User: The target is an archaeal PIN domain-containing protein.

Target sequence: MLGSLRESPRRSRMKSTILKALLDSTYLLPTFGIEIEGLTDEEVARLREAKIKGKVKLYCSPLSWIEIIGKVCREMEHAKIELDEIIDNAVKSLLKSRFYEWIHPNSEAVKLAFKLRRLGHKDNIDNLLYATSIKEGIILLTMDEDLKRFLTRNNLKTENLLDHKDLLEELEHHR

Starting minibinder: MTTEEKIEKFIKILEEIAKEYPELKKNVKIAINLFEFIMANNPEGYEYVLLAAKNYFRIRFKKMIKKLKQ

In silico complex, binder last:
Amino acid sequence: MLGSLRESPRRSRMKSTILKALLDSTYLLPTFGIEIEGLTDEEVARLREAKIKGKVKLYCSPLSWIEIIGKVCREMEHAKIELDEIIDNAVKSLLKSRFYEWIHPNSEAVKLAFKLRRLGHKDNIDNLLYATSIKEGIILLTMDEDLKRFLTRNNLKTENLLDHKDLLEELEHHR
Amino acid sequence: MTTEEKIEKFIKILEEIAKEYPELKKNVKIAINLFEFIMANNPEGYEYVLLAAKNYFRIRFKKMIKKLKQ
């Protein structure tokens, strides 16, 4: 019984398995050169190294473009930087690098997202990202504590919600 | 130009930046280590990581240099 080692045996079972993570839009913003509070340059580099070493597979949702466009345009308006080249570089990196796998919600994820909305969580992009991560059986990489509190309140799974510090810690234990 | 040649050229630029702005040496070291790792691991299909790095340094170094000057 794996539970005899710890109360949470899931990490022991994944010791030699490649980790899989769906990134929320916040974790895609560094590709545009945008600084993220709580995410250092070293941490970004370590995540990229882990992908290149084959220790993690990184997933994105096309739904994240909706948030990215707004966030990037607001940030670049403030910075007055040549936007066209920044956008071209980042779009090529995100879509053509083979660094990310782009996935869509399946029918079960869409149904779960409807349930989340009916339970009162109004951010439907987050609903679909969470639901996709659940139905694909992968980590959701996010710093969104409000989402975590909502899920907990409604007795929904939160164990696959990690931030970058949690994920990097997991990756070091797989060494 | 090959991906390796593009990365080597970019590394030389980063080294010049670190000499001129010692406060950025840590950020430059992080970037160089990543590019050396990419080169060592057959960077085919990873050349677009360089594009993300260009955005990163264009925006972040510009902001950092601005703060260092006043």

Expert: All structures and binding effects described here come from a prediction model, not from experiments.

User: What does N33S do in the binder's second helix?

Expert: It is predicted to impair binding relative to the starting design. N33 has no lasting contact with the target, yet the serine mutant cannot be placed reliably. The contacts do not explain why.

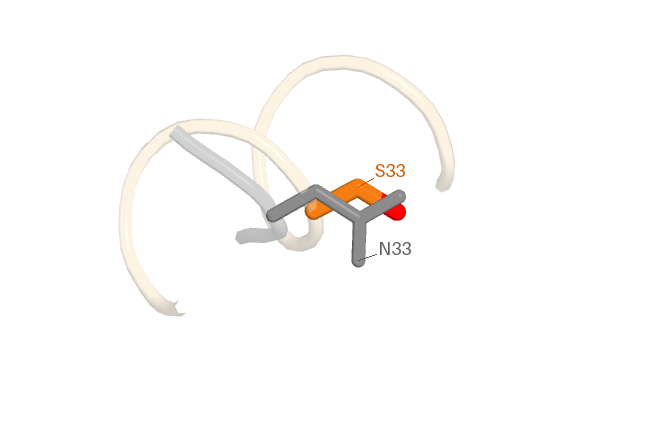
N33S, with no target residue near enough to show; close-ups draw the old side chain gray, the new one orange and target residues blue. Throughout, dashed lines are the polar contacts of just the one model drawn; the text counts only contacts that most of the models share.

User: And G45V, in the loop between binder helices 2 and 3?

Expert: Predicted affinity is lower. G45 only grazes target S97, and with valine the binding mode becomes uncertain. The loop may need glycine's backbone freedom.

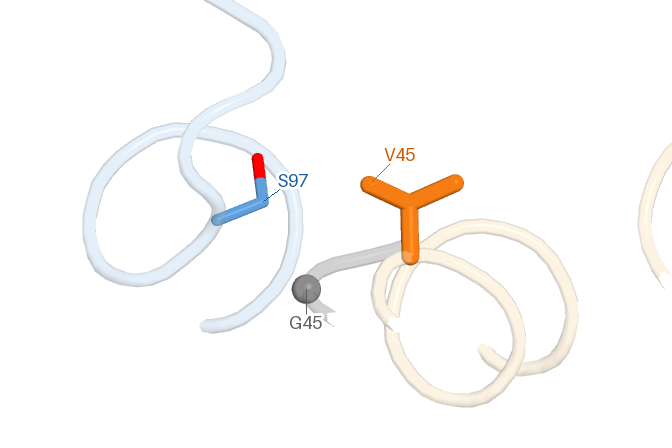
G45V beside target S97.

User: What about N27D, in helix 2?

Expert: This is predicted to improve binding greatly, and the mutant becomes the incumbent. N27 hydrogen-bonds to target D41, whereas aspartate puts a like charge beside it, so local chemistry does not explain the gain.

Elsewhere, binder L34 now meets target A45, and binder Y56 rests against target P30 and V44. Binder Y48 loses its backbone hydrogen bond to target S93, while binder L51 and N55 leave target K92 and F32, respectively. The new nonpolar packing may outweigh those losses.

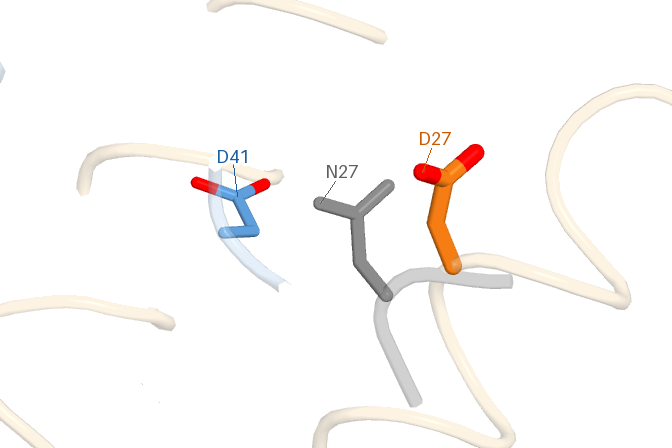
N27D beside target D41.

User: How does Y46W, in helix 3, compare with that incumbent?

Expert: It is predicted to destabilize the complex severely. Y46 makes no persistent target contact, and the tryptophan mutant has no dependable docked position, leaving the cause unclear.

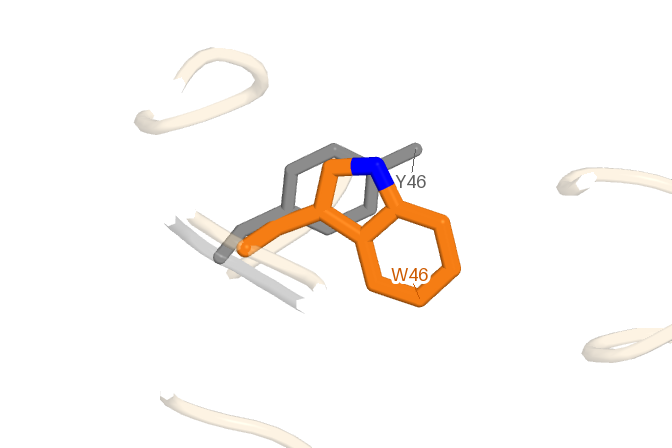
Y46W, with no target residue within drawing range.

User: What happens with N41Q, in helix 2?

Expert: Predicted affinity falls sharply. Binder N41 lies against target I52, and glutamine leaves the binding mode unresolved. It keeps the amide but adds a methylene, so the extra length may fit poorly.

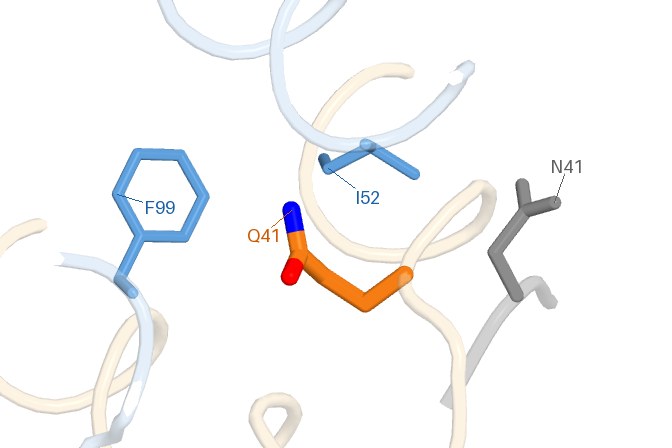
N41Q with target I52 and F99.

User: And M64L, late in helix 3?

Expert: The substitution is predicted to be strongly deleterious. M64 merely brushes target D41, and the leucine mutant has no trustworthy placement. So faint a contact hardly accounts for the effect.

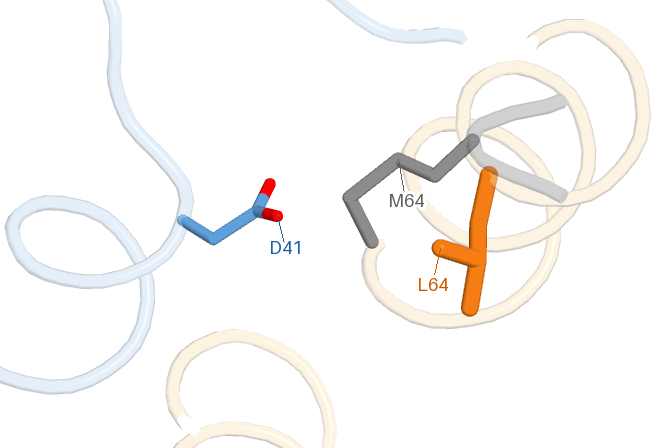
M64L near target D41, with the mutant overlaid on the incumbent's pose.

User: What does Y56R do, in the middle of that helix?

Expert: It is predicted to impair binding greatly. Y56 nestles against target P30, D41 and V44 and hydrogen-bonds to D41, whereas the arginine mutant finds no convincing position. Arginine could pair with an aspartate, but probably cannot replace a ring that offers both a nonpolar face and a hydroxyl.

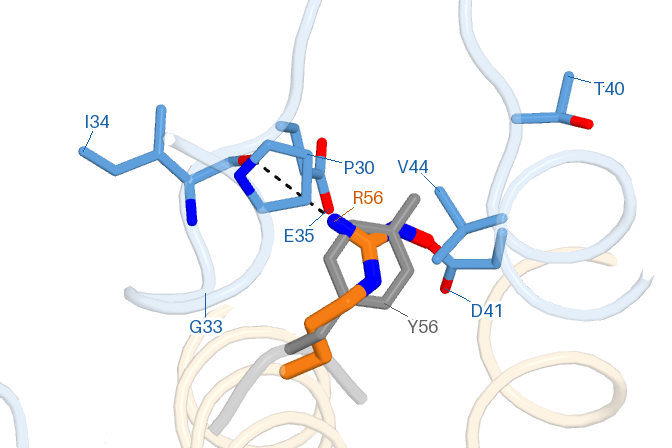
Y56R among target residues including P30, D41 and V44.

User: What about its neighbor, F57I?

Expert: Predicted affinity is much lower. F57 leans on target D41, and with isoleucine the docking is uncertain. A smaller, beta-branched side chain may fill that space less well or weaken the helix.

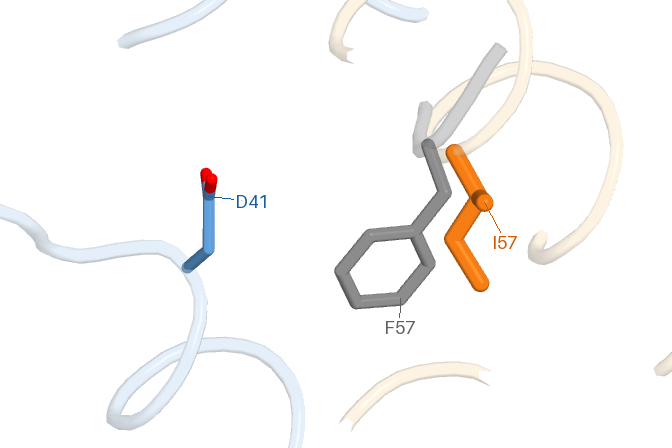
F57I beside target D41.

User: How do F37L, G45Y, L51A and Y56Q fare together?

Expert: They are predicted to destabilize the complex. Binder L37 keeps phenylalanine's contacts with target E49, I52 and K53, and binder A51 still touches target N89. Binder Y45, replacing the glycine near target S97, hydrogen-bonds to target K51 and meets I52 and F99. Binder Q56 gives up tyrosine's packing and hydrogen bond, only skimming target G33 and D41.

The binder also shifts: its K26 gains a salt bridge to target E42, while its N41 and P43 leave target I52. Losing the ring at 56 is a plausible cause, but no substitution is isolated.

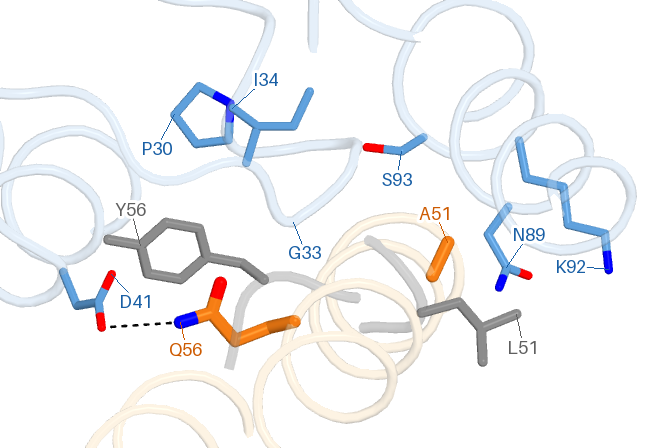
Y56Q and L51A with target residues including P30, D41 and N89.

User: What does N33D do, in helix 2?

Expert: It is predicted to be beneficial, so the incumbent now carries N27D and N33D. Neither side chain at 33 engages the target steadily, and binder P43 loses its contact with target I52. Any benefit is presumably indirect, and the contacts do not reveal why aspartate and serine differ.

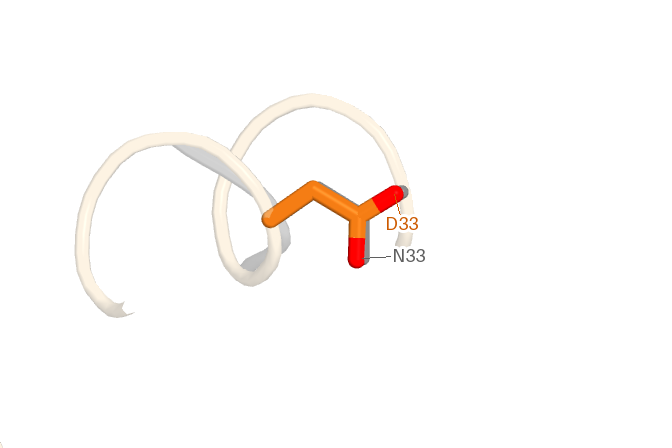
N33D, with no target residue close enough to appear.

User: And I59L, in helix 3?

Expert: It is predicted to be neutral, and the incumbent stays. Both side chains sit against target G33, and leucine also reaches target I81. This spot seems to accept either aliphatic shape.

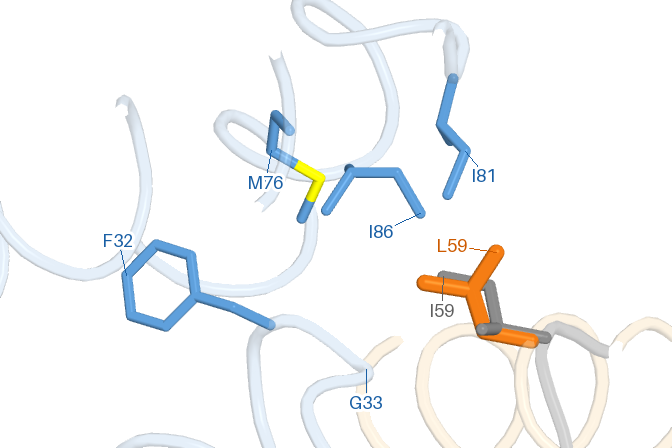
I59L with target residues including G33 and I81.

User: What about D27E, F37W, N41R and L51M combined?

Expert: Predicted affinity drops steeply. In the incumbent, D27 is near target D41, F37 covers target E49, I52 and K53, N41 touches target I52, and L51 meets target N89. The mutant cannot be positioned with confidence. Larger side chains at 37 and 41 may crowd target I52, though individual effects cannot be separated.

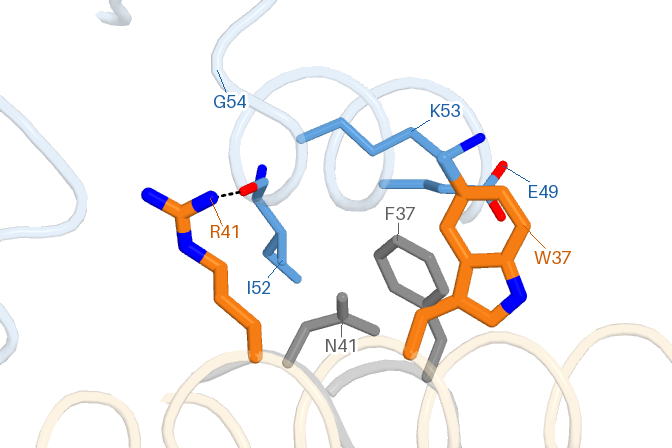
F37W and N41R facing target E49, I52, K53 and G54.

User: And F37L, Y48H, Y56F and I59E together?

Expert: This mutant is predicted to impair binding severely. Binder L37 again preserves the contacts of F37. Binder H48 keeps tyrosine's contacts with target K92, S93 and K96 but loses S97. Binder F56 stays on target P30, D41 and V44, but loses G33 and, lacking a hydroxyl, the hydrogen bond to D41. Binder E59 scarcely reaches target G33, where isoleucine was seated.

Binder A52 also leaves target T31, and binder N55 loses hydrogen bonds to the backbone of target T31 and I86. Helix 3 seems to lose its grip in several places, which a new salt bridge from binder K26 to target E42 does not offset. No single substitution can be blamed.

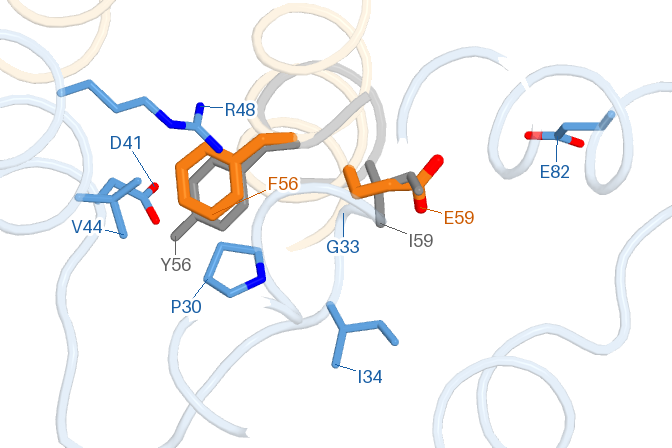
Y56F and I59E with target residues including P30, G33, D41 and V44.

User: What does F37E do alone?

Expert: It is predicted to be highly deleterious. The phenylalanine spans target E49, I52 and K53, while the glutamate mutant has no reliable binding mode. Removing nonpolar cover from I52 and bringing an acid near E49 may be costly without compensation.

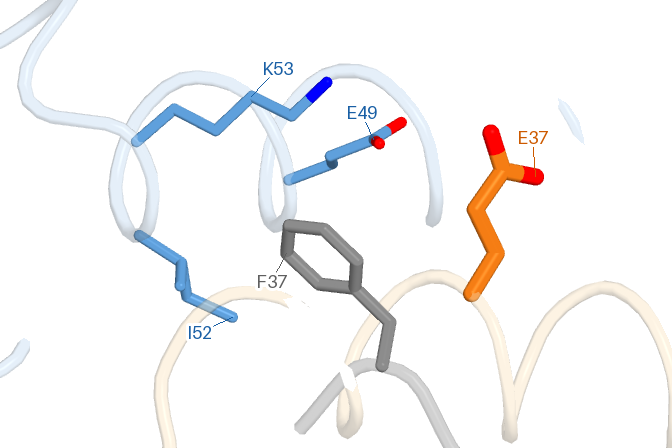
F37E facing target E49, I52 and K53.

User: How about I13E, F37E, Y46W and A53D together?

Expert: The combination is predicted to stabilize the complex and becomes the incumbent. Position 13, in binder helix 1, stays clear of the target. Binder E37 still touches target I52, but loses K53 and sits near the like charge of E49. Binder W46 now lies against target I52 and F99, and binder D53 forms a salt bridge with target R48; neither position had a steady contact before. The contacts of binder A52 with target T31, and the hydrogen bonds of binder N55 to target T31 and I86, are lost.

F37E and Y46W are each predicted to be strongly deleterious in isolation, so context matters. Tryptophan may supply cover for I52 that phenylalanine no longer provides, with the salt bridge adding support, but no substitution can take sole credit.

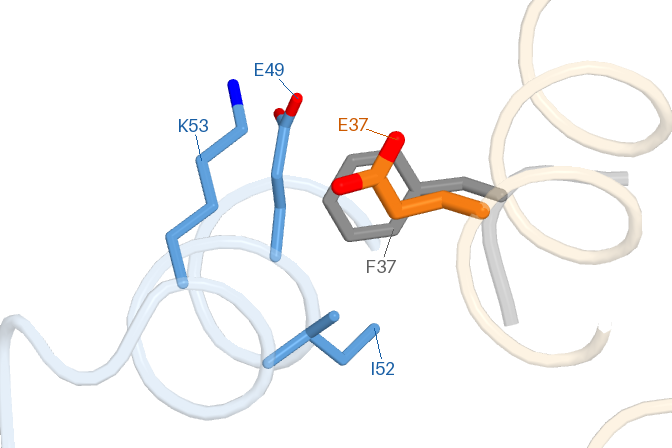
F37E in the combined mutant, with target E49, I52 and K53.

User: Which design is best overall, and what does this target want?

Expert: The last incumbent is best, carrying I13E, N27D, N33D, F37E, Y46W and A53D. Its modelled interface is confident, and its predicted affinity is far higher than the starting design's.

Final sequence: MTTEEKIEKFIKELEEIAKEYPELKKDVKIAIDLFEEIMANNPEGWEYVLLADKNYFRIRFKKMIKKLKQ

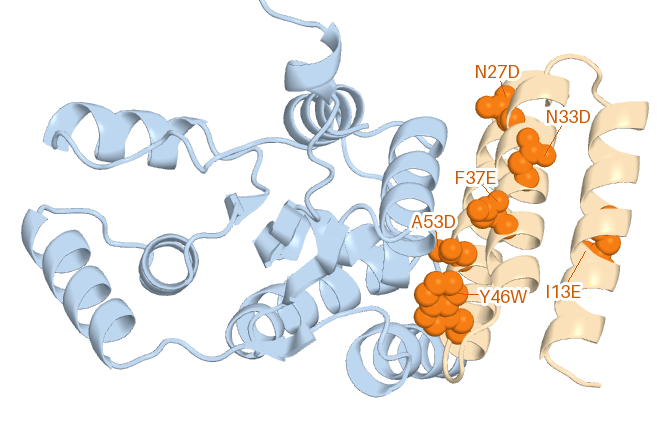
The final complex, with the target pale blue, the binder pale orange and substituted side chains as orange spheres.

The predictions favor tyrosine at binder 56, with its ring on target P30 and V44 and a hydrogen bond to D41. They favor nonpolar cover for target I52 and F99, here from binder I38, W46 and V49. Binder L34 and Y48 add packing against target A45 and the K92 to S97 stretch, respectively, while binder 59 accepts isoleucine or leucine.

Complementary charges complete the modelled interface: binder D53 pairs with target R48, binder R60 with target E35 and D41, and binder K63 with E35. Aspartate is also favored at binder 27 and 33, for reasons that remain unclear.

The predictions argue against replacing binder Y56, lengthening N41, or introducing N33S, G45V, F57I or M64L. F37E and Y46W should be avoided singly, as they are favored only together and alongside I13E and A53D.